The target was ribonuclease P protein component 4 from Thermoplasmata.

Target sequence: MSKRKISKKMIQIITQKRIRTLFSLAESKVKQKDITLANRYIIHARNLSMKNVSPIPHDLKHKYCKYCYSYLYPQLTCRIRINHGRIIKQCFHCKKITRIPLK

Starting binder: SPQLILNILFEIFQSHVDVAKSKKEKLRIIRHYSRTFKKLNKRYIRRAKSKKIKRSLKRLKKRQMKIIKRIRRAV

The predicted pose of the binder on its target:
Amino acid sequence: MSKRKISKKMIQIITQKRIRTLFSLAESKVKQKDITLANRYIIHARNLSMKNVSPIPHDLKHKYCKYCYSYLYPQLTCRIRINHGRIIKQCFHCKKITRIPLK
Amino acid sequence: SPQLILNILFEIFQSHVDVAKSKKEKLRIIRHYSRTFKKLNKRYIRRAKSKKIKRSLKRLKKRQMKIIKRIRRAV
């Protein structure tokens, strides 16, 4: 690998691919009941996002708690309710609620 | 965007069905979410600001409904 000239565009492409891989690993681990490892993959993804100034995609941001950063998987690590035009997610770890409007 | 909301809800639906332990519970979840998708699709298509957006929403509806039917058959 060249020490000086990985383009900013190439860094973004590599970073985004790695972020999606980490989220896939987190999902696999939470389904195996390894919640601790799933959460560590989210920590790694967030650190990589900050290090490389590469935002986590909007389609993935709903998959972790914005307050405590636990990986959110319905009925395993969060409660999901659909209620009067909103998705209501309650994190099991920090108990905080996020609402996603369906309007 | 309506398409993003529908896709997020669809992922939640799939995960919810995945963790259910019985056929009876899976079918209950599928029925509940299908009613919700029907209501949202009708609303979003009605409110679409352009023919292009309306066409996109109808294509998404068709694709998601096809997958829901496949999931129900596999239960």

All structures and outcomes described here were computed, and none was measured in an experiment.

## Step 1: S15F

Scoring of S15F against the target placed it far below the template, the best design so far, which at this point was the starting binder. Ser15, on the binder's first helix, had rested against the target's loop residues Tyr73 and Pro74. With phenylalanine there, no reliable binding arrangement emerged. The ring may have been too bulky for such a close approach.

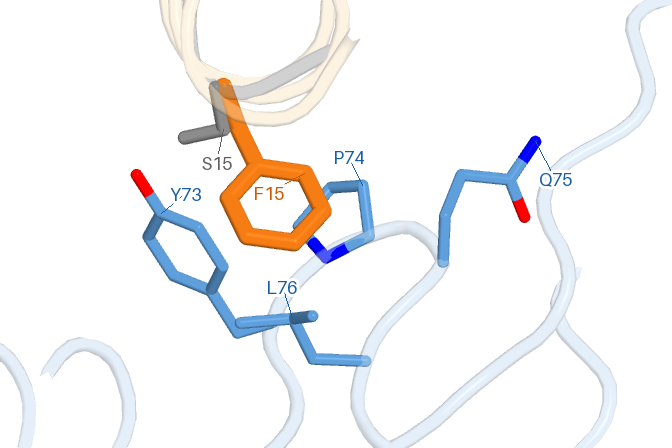
S15F laid onto the earlier design's pose near target Tyr73, Pro74, Gln75 and Leu76, with the old side chain gray, the new one orange and target residues blue. Dashes in these pictures mark polar contacts in a single prediction; a bond that most other predictions lack is treated as absent in the text.

## Step 2: I12W/H16E/L40G

The I12W/H16E/L40G variant was predicted to bind far less strongly than the template. On the binder's first helix, Ile12 had sat on the target's strand residues Ile80 and Ile87, and tryptophan also reached His62, Pro74, Lys89 and Ile100. Glu16 traded histidine's hydrogen bond with target Gln75 for one involving backbone. On the second helix, Gly40 gave up leucine's contact with target Leu102. The binder's Ile5 also left Leu102, and its Asp18 lost a salt bridge to target Lys31. No single edit could be blamed, but tryptophan's wider reach did not rescue the combination.

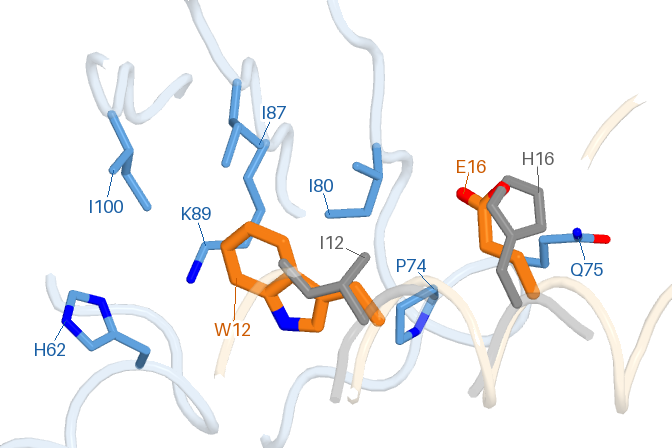
I12W and H16E with target His62, Pro74, Gln75, Ile80, Ile87, Lys89 and Ile100.

## Step 3: I12M

Carrying I12M, the binder was expected to attach far less firmly. Methionine touched the same target residues as isoleucine, Ile80 and Ile87, while the binder's Asp18 lost its salt bridge to Lys31. The contacts did not readily explain so large a drop. A flexible, unbranched chain may have fitted this hydrophobic patch less snugly.

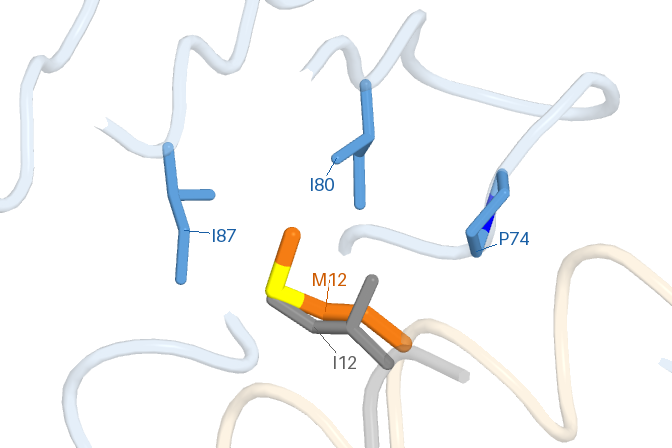
I12M with target Pro74, Ile80 and Ile87.

## Step 4: I8M/Y33N/L40A

With I8M/Y33N/L40A, the binder was expected to bind much less tightly, and it could not be placed on the target with confidence. Its Ile8 had lain against target His62, Tyr33 against Ile82, and Leu40 against Leu102. Stripping nonpolar surface from two positions on the second helix was a plausible cause, though the three edits could not be separated.

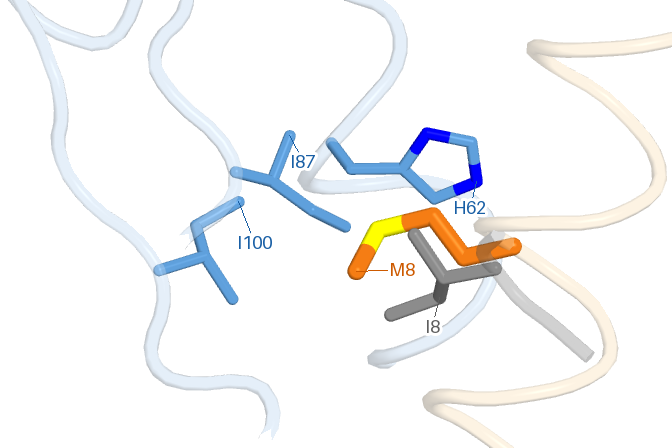
I8M with target His62, Ile87 and Ile100.

## Step 5: D18N

D18N scored about level with the template and was not kept. On the binder's first helix, Asp18 had formed a salt bridge with target Lys31 and a hydrogen bond with Tyr73. Neutral asparagine retained only the hydrogen bond. The salt bridge therefore appeared dispensable, which also made its loss an unlikely explanation for the I12M result.

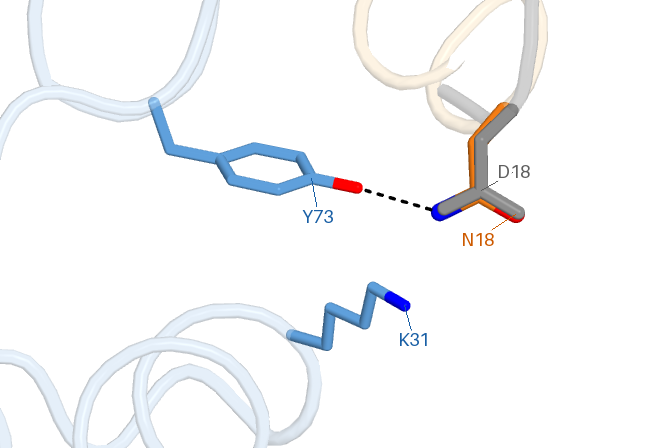
D18N with target Lys31 and Tyr73.

## Step 6: I5W/L9Y/V19H

The I5W/L9Y/V19H variant seemed, in the predictions, to bind far more weakly than the template. Along the binder's first helix, Ile5 had touched target Leu102, Leu9 had touched Ile87, and Val19 had rested on Tyr73, Gln75 and Leu76. Once all three carried rings, no dependable complex was found. Crowding was possible, but where it arose remained unknown.

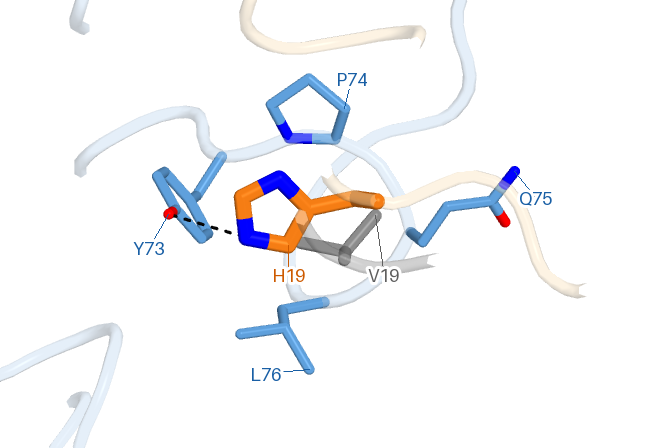
V19H with target Tyr73, Pro74, Gln75 and Leu76.

## Step 7: V19I

Carrying V19I, the binder was predicted to attach about as firmly as before, so the template stayed. Isoleucine met the same target loop residues as valine, Tyr73, Gln75 and Leu76. There seemed to be room for the extra carbon, but little to gain from it.

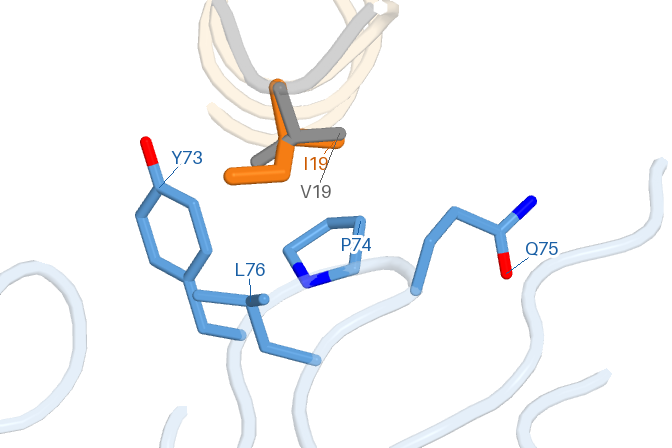
V19I with target Tyr73, Pro74, Gln75 and Leu76.

## Step 8: L4A/S15D/V19Y

With L4A/S15D/V19Y, the binder was expected to bind roughly as tightly as the template, and the edits were set aside. Shortening the binder's Leu4 removed its contact with target Asp59. Asp15 stayed on target Tyr73 and Pro74 but brought a negative charge close to Glu27, while Tyr19 kept valine's partners. The binder's Asp18 again lost its salt bridge. Gains and losses may have cancelled, but position 19 could evidently accommodate a ring in this setting.

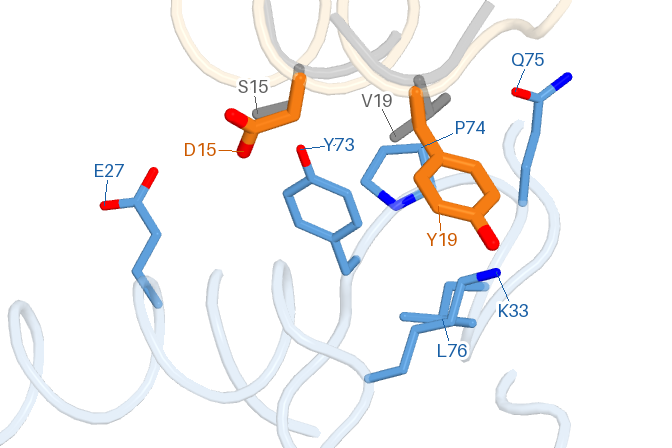
V19Y and S15D with target Glu27, Lys33, Tyr73, Pro74, Gln75 and Leu76.

## Step 9: R43Y

Scoring placed R43Y above the template, and this variant became the new template. Arg43, on the binder's second helix, had only grazed the target's terminal residues Leu102 and Lys103, whereas tyrosine settled against Lys103. An aromatic ring can lie along the hydrocarbon part of a lysine, and the edit also removed a positive charge beside a positive target residue. Either effect could have contributed.

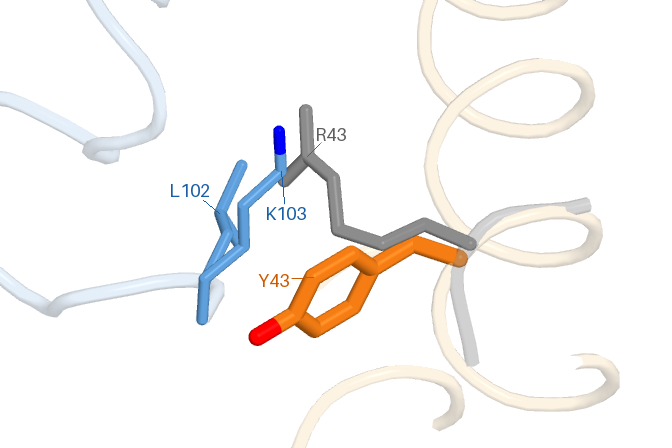
R43Y with target Leu102 and Lys103.

## Step 10: S15I

The S15I variant appeared to bind less strongly than the template in the predictions. Isoleucine kept serine's partners, target Tyr73 and Pro74, but its neighbours adjusted. The binder's His16 shifted from Pro74 to Gln75, Val19 lost Leu76, and Glu11 came near the like-charged target Glu27. Since phenylalanine had also fared poorly, while aspartate passed within a combination, position 15 seemed to suit small polar side chains better than bulky hydrophobic ones.

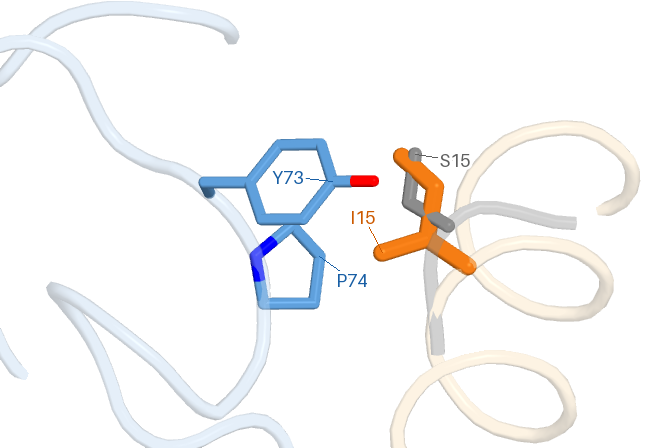
S15I with target Tyr73 and Pro74.

## Step 11: I8V/Y43F/Y44S

Carrying I8V/Y43F/Y44S, the binder was predicted to hold on far less firmly. Its Val8 still touched target His62, Phe43 still lay against Lys103, and His16 picked up Gln75. Ser44, on the second helix, lost tyrosine's hydrogen bond to the backbone of target Leu102 and made no lasting contact. That was the most visible loss, although the other two edits may have shared the cost.

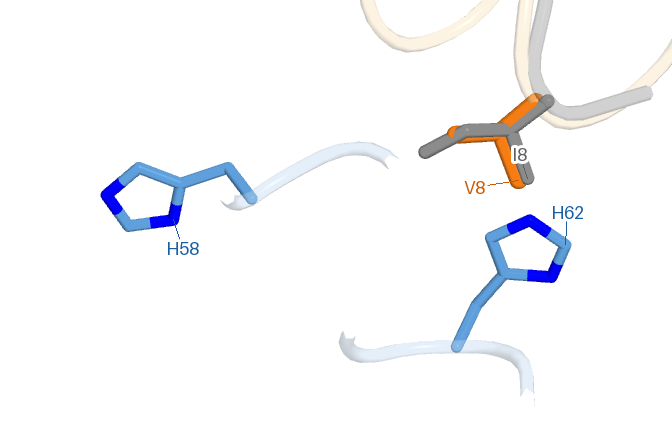
I8V with target His58 and His62.

## Step 12: L40E

With L40E, the binder was expected to bind far less tightly. Glutamate still reached target Leu102, as leucine had, and the binder's Tyr44 now packed there too. The contact had survived with different chemistry. A carboxylate beside a leucine probably gave up favourable interactions with water and received little in return.

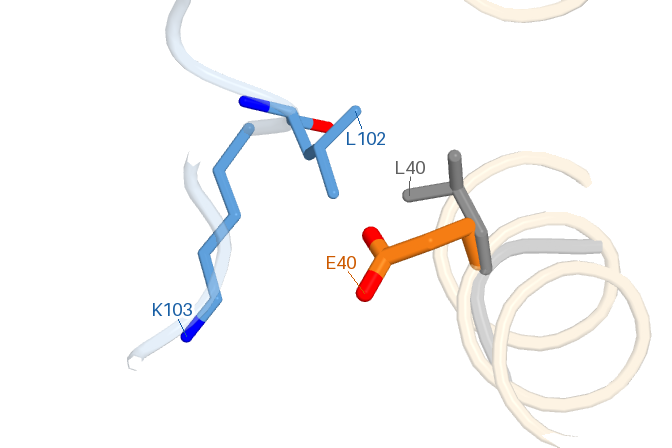
L40E with target Leu102 and Lys103.

## Step 13: Y33F

Y33F scored far below the template. The binder's ring remained on target Ile82, and its Leu4 gained a contact with His58, so the contacts did not account for the drop. The edit removed only a hydroxyl, which apparently mattered in some way not evident at the interface.

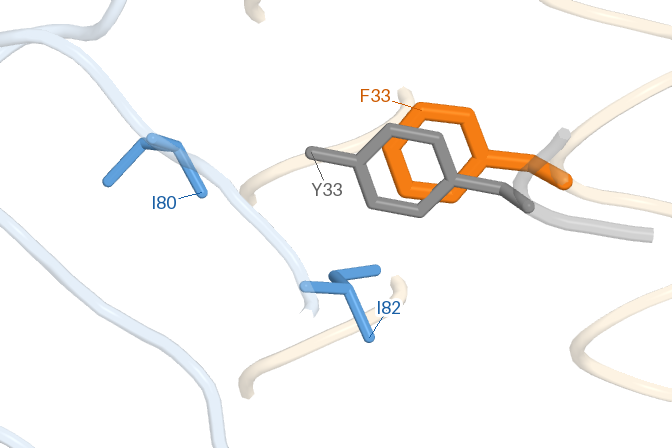
Y33F with target Ile80 and Ile82.

## Step 14: Q3H/E11D/V19T

The Q3H/E11D/V19T variant was predicted to bind more strongly than the template and replaced it. Binder position 3 had no persistent target contact before or after. Glu11 had made a hydrogen bond to target His62 and a salt bridge to Lys63, whereas the shorter aspartate only brushed them and Asp59. The binder's Leu4 also reached target His58.

Thr19 kept valine's contacts with target Tyr73, Gln75 and Leu76, added Pro74, and formed a hydrogen bond to that proline's backbone. Threonine has nearly valine's shape but carries a hydroxyl, which suits a loop with an available backbone carbonyl. This was an attractive explanation for the gain, but V19T was never tested alone.

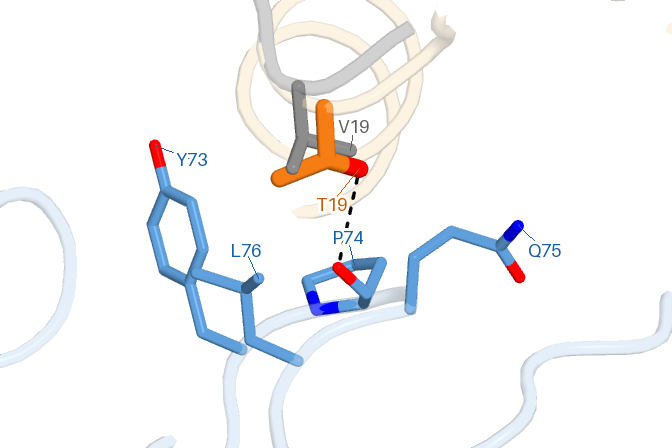
V19T with target Tyr73, Pro74, Gln75 and Leu76.

## Step 15: L40D

Carrying L40D, the binder was expected to attach much less firmly. Aspartate gave up leucine's packing on target Leu102 and only skimmed that residue and Lys103. New contacts from the binder's Leu9 to Leu102 and from Asp11 to His62 did not compensate. As with glutamate, an acid seemed a poor substitute for a hydrophobic side chain here, even near a lysine.

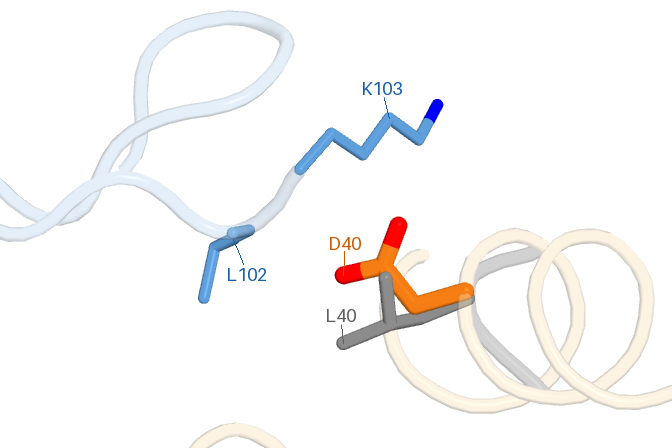
L40D with target Leu102 and Lys103.

## Step 16: I12L

With I12L, the binder was expected to bind about as tightly, and the template was retained. Leucine stayed on target Ile80 and Ile87 but lacked the His62 contact that isoleucine made in this template. Set beside the earlier methionine result, this suggested that the patch preferred a compact, branched side chain, with either branching pattern acceptable.

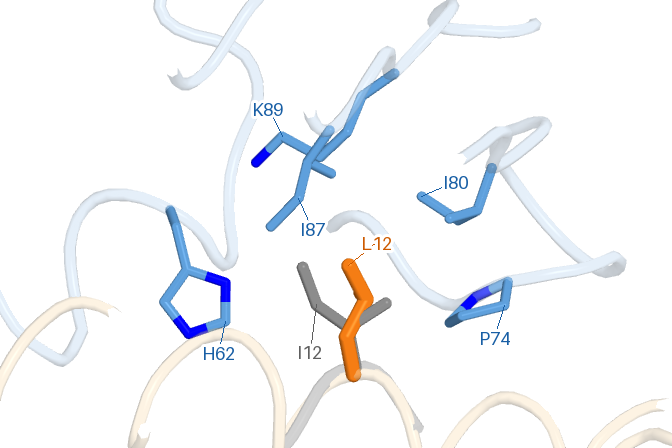
I12L with target His62, Pro74, Ile80, Ile87 and Lys89.

## The final design

The best design overall came from step 14 and carried Q3H/E11D/V19T/R43Y. It was predicted to bind far better than the starting binder, and its interface was modelled with confidence.

Final binder: SPHLILNILFDIFQSHVDTAKSKKEKLRIIRHYSRTFKKLNKYYIRRAKSKKIKRSLKRLKKRQMKIIKRIRRAV

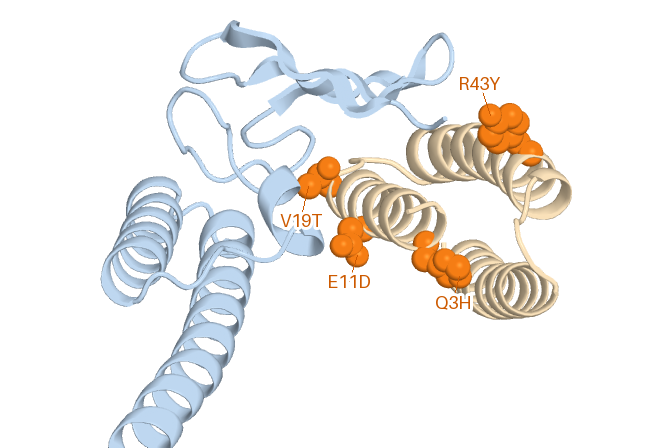
The whole final complex, with the target pale blue, the binder pale orange and the side chains that differ from the start as orange spheres.

## What the predictions favor

On the binder's first helix, the predictions favored isoleucine or leucine at position 12, against target Ile80 and Ile87, over methionine. Ile5, Ile8 and Leu9 extended this nonpolar face onto target Leu102, His62 and Ile87, respectively. They were changed only in combinations, all unfavourable, so their individual needs remained uncertain.

Against the target loop from Tyr73 to Leu76, the predictions favored a small polar residue at binder position 15 and penalized phenylalanine and isoleucine. Position 19 was more permissive, and the best design placed a threonine there, bonded to the loop backbone. Position 18 could hydrogen-bond to target Tyr73 with or without a charge, and the salt bridges from binder positions 11 and 18 both appeared expendable.

On the second helix, the predictions favored tyrosine at position 33 against target Ile82, where even phenylalanine was costly. They also favored leucine at 40 against Leu102 and tyrosine over arginine at 43 against Lys103, and they supported, less directly, keeping Tyr44 bonded to the Leu102 backbone. Acids at position 40 were clearly disfavored, as was every combination that shrank it. Touching the same target residues was often not enough, and the predictions appeared to depend on the shape and polarity of the side chain making the contact.